# Fitting a nanobody to the strands of a DUF2845 protein

A binder that settles against β-strands must cover their greasy side chains without crowding them or stranding a charge away from water. That was the problem posed by this DUF2845 domain-containing protein from Rhizobacter sp., whose site mixed hydrophobic residues with histidines and an aspartate. All structures and binding outcomes here were computed, not measured, and may be mistaken.

Target sequence: MRAPRGALLGAAALALAGTGALATAPADGHYDGTLCVTVAAAPASCGAAEVGLSADSLARVRVSDITFQLWLYPSRVSVVVMHGNMQIHEFESAYAWQGPSLQFADVAKNTRYEVRLGERKP

Starting nanobody: EVQLVESGGGLVQTGGSLRLSCTASGSISSFDLIGWYRQVPGTQYELVAGITSSGRIDYEDSVKGRFTISRDNAKNTLYLQMNSLKPEDTGMYYCAGLWLRYLRYSWGQGTQVTVSS

The predicted pose of the binder on its target:
């Protein structure tokens, strides 16, 4: 966590936050949640998830033994899918928060992802 | 839905070899991860060896150098060559494939490997 120098604080960072009209980002911490996956027009497949939001713009979404590591850059997310310590997939996407819902897509595979945050855990 | 059927298990002496096969009823190249699991006594399965759809291969540390995973996409078959077998390799071995779109695995029924002293 490095503070930016004061003179350059950040019209650029404010512009990249771009989300003032959309919603305040959820607080860092651990949440119960749900991950839903939709391929093309098929029905969604959903599973219970454990979600960690950390200060360094990393979100971890774990469904059983699968973990989605989400590196949330200002305009794009880098997604790395892990099985234990093994990377099994990766892609990049635009993303959006809508309240407690984080949405992104693997466009090459016509697949949409939604992470729904539930209650924050102590 | 793809069914997976294992074969090739059996009884072998320490230092021996076995080759496990897993035949799929459909394309194995469509799995995001396909691999061999064995049951850890008590509570959980562990991935012994796996292949991703991109061809990345990984092994559990205790089997590196002794086991080799491979696949034949034309035959929809996954293999595990098990050399230099030890008694601690004894267990039920399962073939499993993961599709991320279902957040679930397809599992075979397992094949027993028993390594005697």
């Amino acid at each position: 966590m490095r503070a930016p120098r004061g003179a350059l604080l950040g019209a650029a960072a404010l512009a990249l936050a771009g989300t003032g009209a959309l919603a305040t980002a959820p607080a860092d911490g651990h949440y119960d949640g749900t991950l839903c996956v939709t391929v093309a027009a098929a029905p969604a497949s959903c599973g219970a998830a454990e979600v960690g939001l950390s200060a360094d713009s990393l979100a971890r979404v774990r469904v059983s033994d699968i973990t989605f590591q989400l590196w949330l850059y200002p305009s794009r997310v880098s997604v790395v899918v892990m099985h234990g310590n093994m990377q099994i997939h990766e892609f990049e996407s635009a993303y959006a928060w809508q309240g407690p819902s984080l949405q992104f897509a693997d466009v090459a595979k016509n697949t949409r992802y939604e992470v729904r945050l539930g209650e924050r855990k102590p | 839905e793809v069914q997976l059927v294992e074969s090739g298990g059996g009884l072998v002496q320490t230092g021996g070899s076995l080759r496990l096969s897993c035949t799929a009823s459909g394309s194995i190249s469509s799995f995001d991860l396909i691999g061999w699991y064995r049951q850890v006594p008590g509570t959980q399965y562990e991935l012994v060896a796996g292949i991703t759809s991109s061809g990345r291969i990984d092994y559990e540390d205790s089997v590196k150098g002794r086991f080799t995973i491979s696949r034949d996409n034309a035959k929809n078959t996954l293999y595990l060559q098990m050399n230099s077998l030890k008694p601690e390799d004894t267990g039920m071995y399962y073939c499993a494939g993961l599709w991320l779109r279902y957040l679930r695995y397809s599992w075979g029924q397992g094949t027993q490997v028993t390594v005697s002293s």

Residues are numbered sequentially along each chain, not by an antibody scheme. In the starting model, the binder's CDR3 lay across target residues including L35, V37, I66 and V81, while its CDR2 met the stretch from M86 to I88. Each round made one substitution in the parent sequence, meaning the best design up to that point.

## CDR2 and the hydrophobic strands

Round 1 changed S to K at position 53 in CDR2, and predicted binding was weaker. The serine had made no lasting contact, whereas the lysine put a positive charge near the target's K109. Binder R56 also lost its hydrogen bond to the backbone of target Q87. Repulsion between the lysines was a plausible cause, and the substitution was dropped.

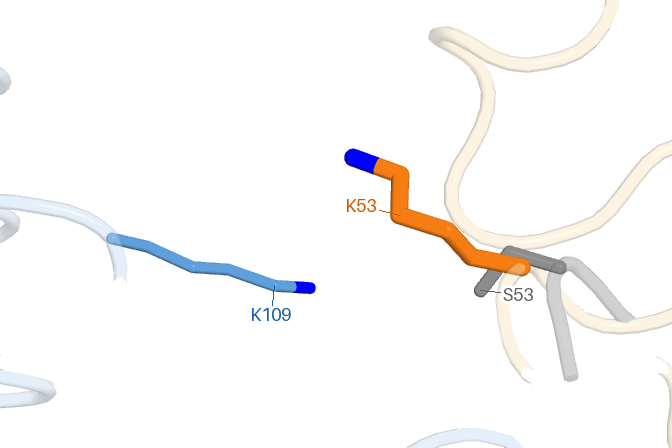
S to K at position 53 beside target K109, with the old side chain in gray, the new one in orange and the target in blue. Only one of the repeated predictions is pictured each time, with dashes for its possible hydrogen bonds; some don't hold up in repeat predictions, and the text doesn't count them.

Round 2 substituted L to I at position 100 in CDR3, and the variant outperformed the parent in silico. The leucine had rested against target V81, I88 and H89; the isoleucine kept those partners and added F68. The two residues are isomers, so the gain probably came from shape, with a branch nearer the backbone suiting this patch better. I100 was carried forward.

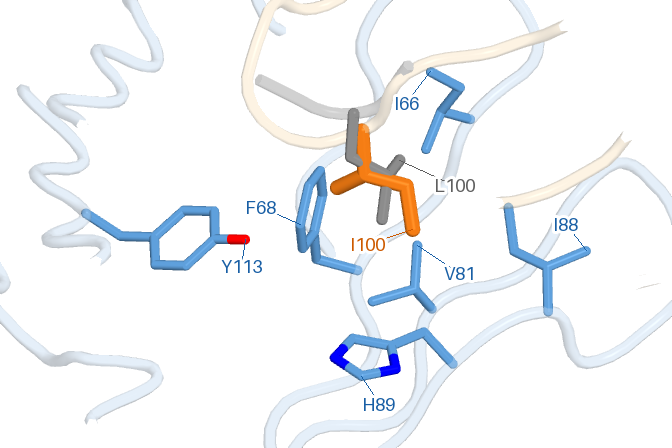
L to I at position 100, with target I66, F68, V81, I88, H89 and Y113.

In round 3, D to S at position 58 in CDR2 left predicted binding essentially unchanged. Both side chains lay against target M86. Methionine offers no charge to pair with, which may explain why the carboxylate was dispensable. The parent kept D58.

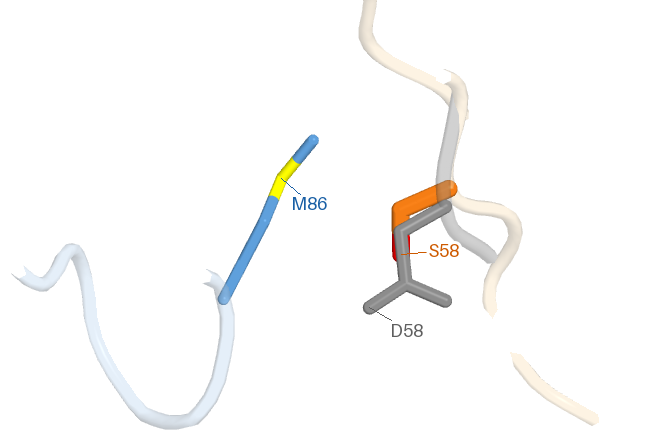
D to S at position 58, next to target M86.

## CDR3 at target I66

Round 4 changed L to D at position 98 in CDR3, giving a design expected to be a much weaker binder. The leucine had made a nonpolar contact with target I66. With aspartate, the complex could not be modelled reliably, so no new contacts could be read. A charge beside isoleucine would lose water without gaining a partner, a likely penalty. The substitution was rejected.

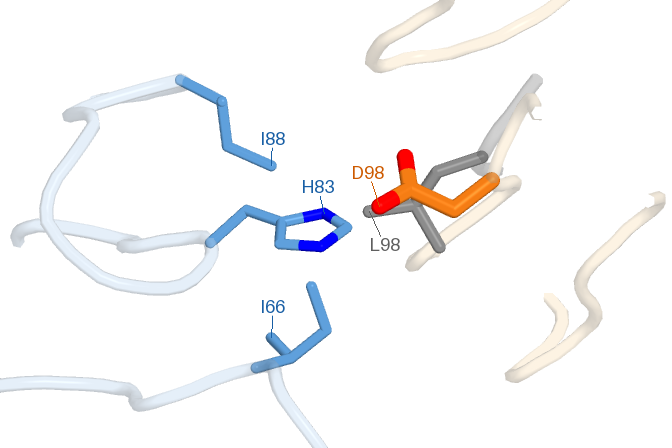
L to D at position 98, with target I66, H83 and I88.

Round 5 tried L to A at position 98, which was far inferior by the score. The leucine's contact with target I66 again gave way to an uncertain binding arrangement. Alanine is uncharged, so charge alone could not account for this position's sensitivity; a methyl group was probably too small to fill the space. L98 stayed.

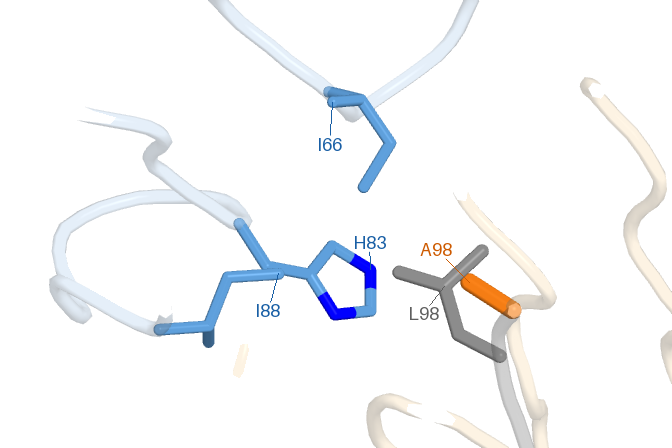
L to A at position 98, with target I66, H83 and I88.

With L to P at position 98, round 6 produced a variant predicted to bind far more weakly. Proline still touched target I66, but binder I100 now met I66 as well and lost target V81 and H89. Proline restricts the backbone and lacks an amide hydrogen, so it may have distorted CDR3 and displaced its neighbor. The parent was retained.

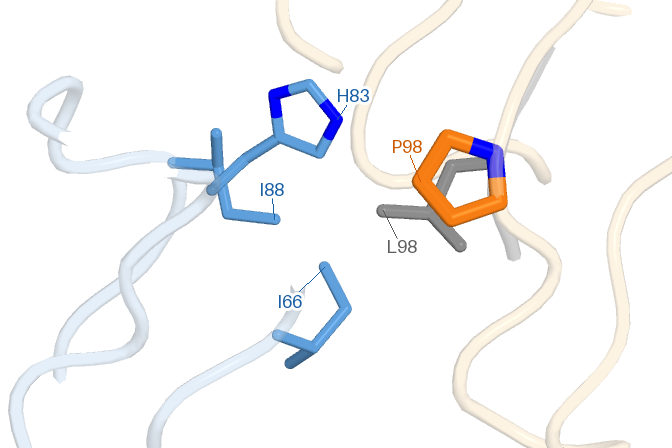
L to P at position 98, with target I66, H83 and I88.

## Around target H83 and I88

Round 7 made the substitution T to L at position 52 in CDR2, and it underperformed badly in silico. Both residues contacted target I88. Elsewhere, binder L47 gained target M86, but binder L33 lost target H83, and R56 lost its hydrogen bond to the target's Q87 backbone. The larger side chain seemed to disturb the surrounding fit, and it was not kept.

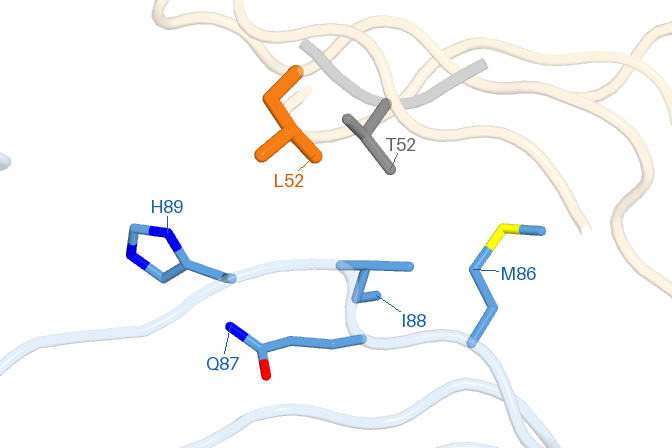
T to L at position 52, with target M86, Q87, I88 and H89.

Round 8 changed Y to S at position 105 in CDR3 and came out about level by the score. The tyrosine had hydrogen-bonded to target D65 and H83 and leaned against D65, while the serine held no persistent contact. Binder L47, L98 and L103 picked up target M86, H83 and V63, respectively, which may have offset the loss. Y105 remained in the parent.

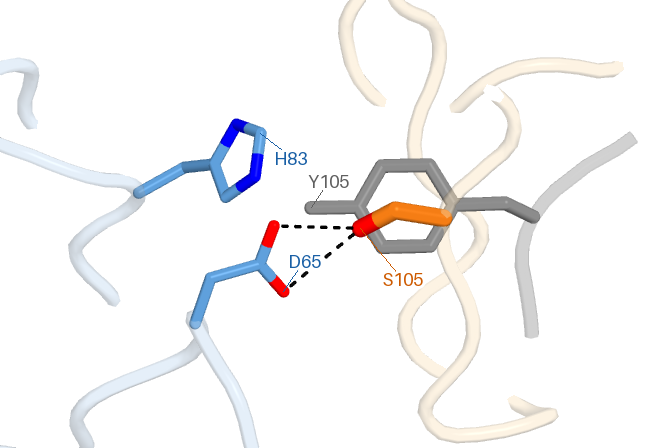
Y to S at position 105, with target D65 and H83.

Round 9 brought L to F at position 98, and the design was predicted to bind more tightly. Phenylalanine preserved the contact with target I66. Binder I100 additionally reached target Y113, although the framework's Y37 stopped resting against target H83. Taken with aspartate, alanine and proline, this suggested a space that rewarded nonpolar bulk on an unconstrained backbone. F98 joined I100 in the parent sequence.

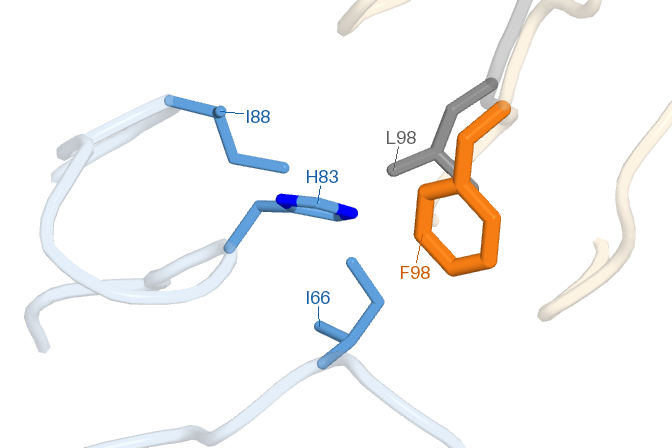
L to F at position 98, with target I66, H83 and I88.

In round 10, T to Y at position 52 made predicted binding much weaker. In this parent, the threonine touched target M86 and I88. Tyrosine kept I88 and formed a hydrogen bond to the target's Q87 backbone, but it gave up M86, and binder I100 lost target H89. As with leucine, crowding was a reasonable explanation, and the new hydrogen bond did not appear to compensate. T52 stayed.

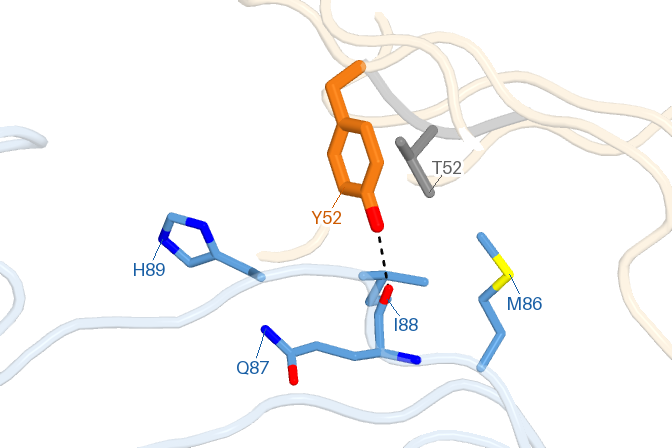
T to Y at position 52, with target M86, Q87, I88 and H89.

Round 11 changed F to E at position 98, and the result was far inferior by the score. The ring's contact with target I66 was replaced by a complex too uncertain to interpret. Glutamate reaches farther than aspartate, but extra length presumably could not make a carboxylate suit a greasy surface. The parent kept F98.

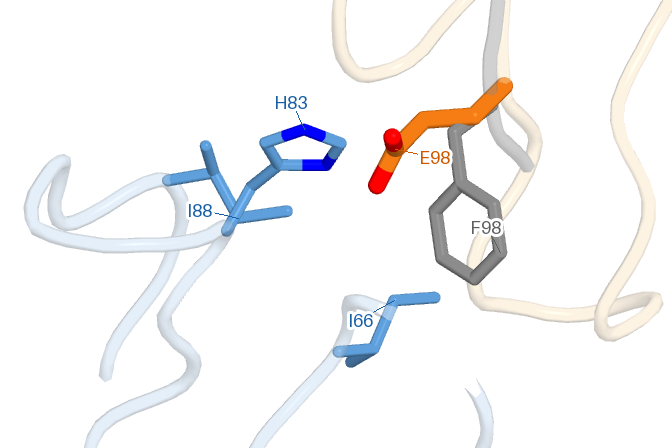
F to E at position 98, with target I66, H83 and I88.

## Target D65 and the neighborhood of M86

Round 12 substituted Y to R at position 105, yielding a variant expected to be a weaker binder. The tyrosine's hydrogen bonds to target D65 and H83 were exchanged for a salt bridge with D65. Binder Y37 settled against target H83 and F98 against target I88, while T52 lost target M86. Since serine had been tolerated, the missing tyrosine bonds did not by themselves explain the decline. Arginine was not adopted.

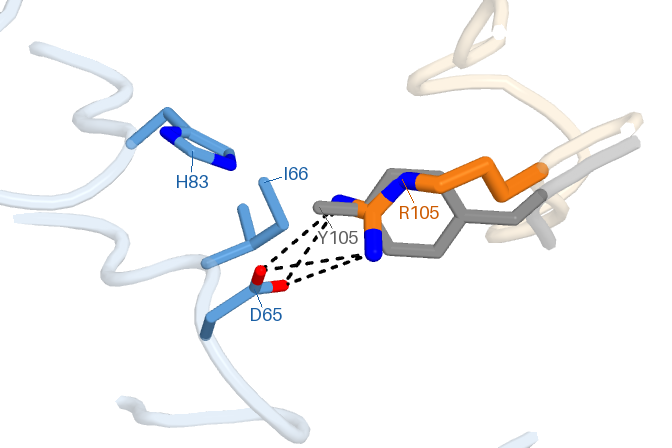
Y to R at position 105, with target D65, I66 and H83.

Round 13, I to R at position 57 in CDR2, made no appreciable difference in silico. Each residue only grazed target M86, so the added charge probably remained in water. I57 was retained.

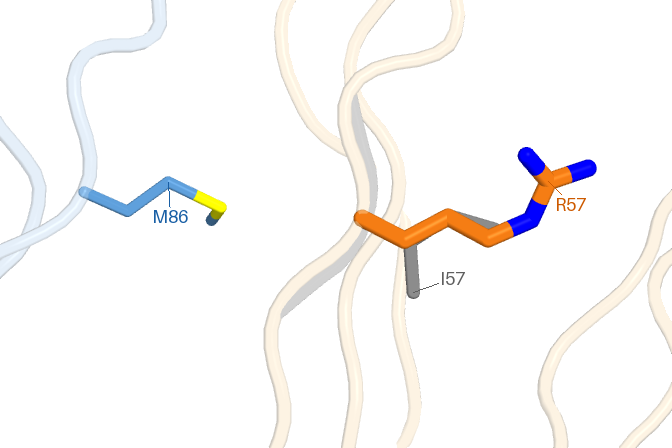
I to R at position 57, near target M86.

Round 14 changed I to F at position 51, also in CDR2, and predicted binding stayed about the same. Neither side chain engaged the target consistently, so the ring apparently had nothing there to cover. The parent kept I51.

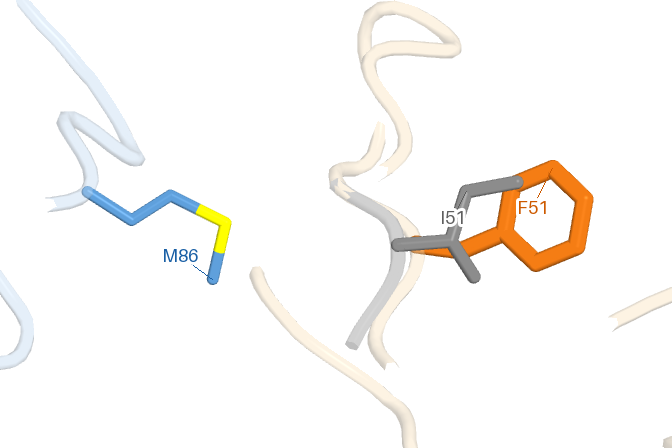
I to F at position 51, with target M86.

In round 15, T to S at position 52 proved superior by the score. Serine kept the contact with target I88 but not M86, and binder Y105 lost its hydrogen bond to target H83. Those losses did not explain the gain. However, leucine and tyrosine had both fared much worse, suggesting a tight space where removing a methyl group eased the fit. S52 entered the parent sequence.

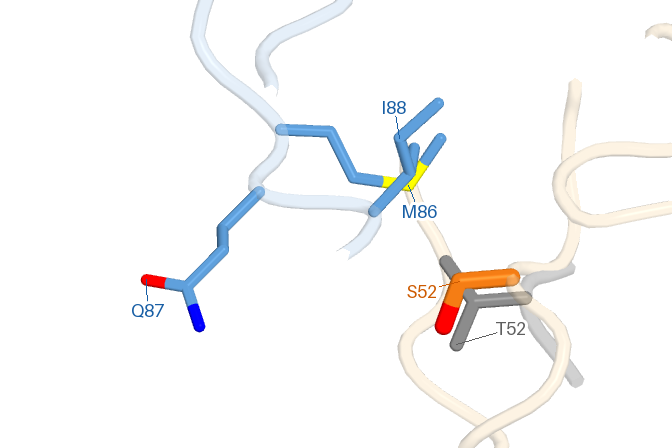
T to S at position 52, with target M86, Q87 and I88.

Round 16 changed Y to T at position 105, and the variant was predicted to bind much more weakly. Tyrosine had lain against target D65 and hydrogen-bonded to it, whereas threonine merely brushed target H83. Binder I100 lost target F68 and V81, L47 moved from target H83 to M86, and Y37 and F98 gained H83. The disturbance at I100 may have been costly, but why threonine differed so much from serine, tried in an earlier parent, remained unclear. Y105 was kept.

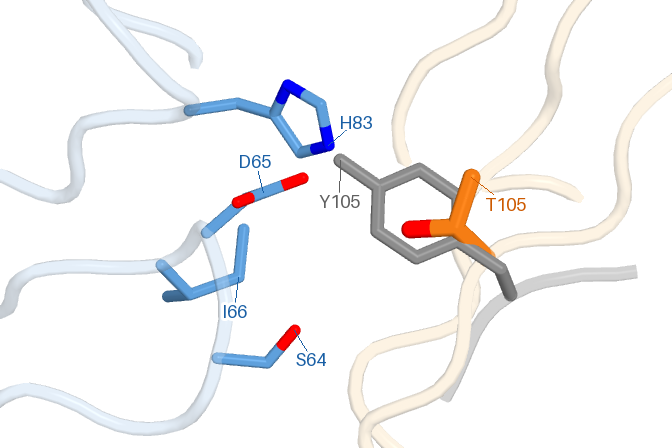
Y to T at position 105, with target S64, D65, I66 and H83.

## What the target asks of a binder

The best design came from round 15 and carried S52, F98 and I100. Its interface was modelled with confidence, and it was expected to be a much stronger binder than the starting nanobody.

Final sequence: EVQLVESGGGLVQTGGSLRLSCTASGSISSFDLIGWYRQVPGTQYELVAGISSSGRIDYEDSVKGRFTISRDNAKNTLYLQMNSLKPEDTGMYYCAGFWIRYLRYSWGQGTQVTVSS

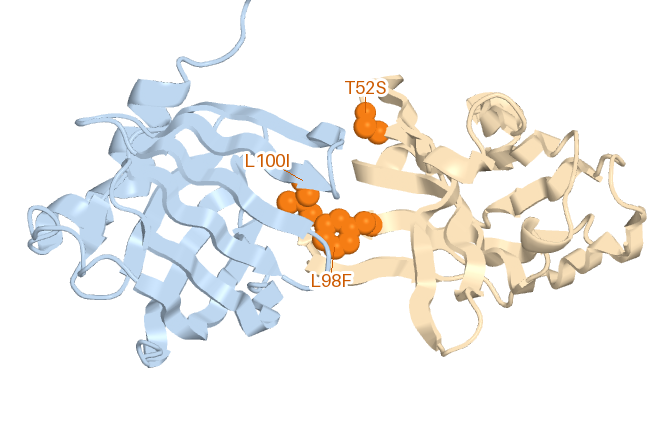
The whole final complex, with the target in pale blue, the binder in pale orange and side chains that differ from the start as orange spheres.

The predictions favored a hydrophobic CDR3 on the target's strands. Position 98 did best with a large nonpolar ring against target I66, and position 100 with isoleucine against target F68, V81, H89 and Y113. In CDR2, they favored a small serine at position 52 beside target I88. Tyrosine at position 105, bonded to target D65, was never bettered, although serine matched it in an earlier parent.

Other contacts were modelled but never tested by substitution: binder L103 covered target L35, V37, C46 and F68, the backbone of R101 bonded to target S45, and L33, Y37 and L47 surrounded target H83. Positions 51, 57 and 58 tolerated the single change tried at each.

The predictions argued against acidic residues, alanine or proline at position 98, bulk at 52, arginine or threonine at 105, and a lysine at 53 near the target's K109. Overall, they favored well-fitted nonpolar contact, while neither a new hydrogen bond nor a new salt bridge was enough to improve a design.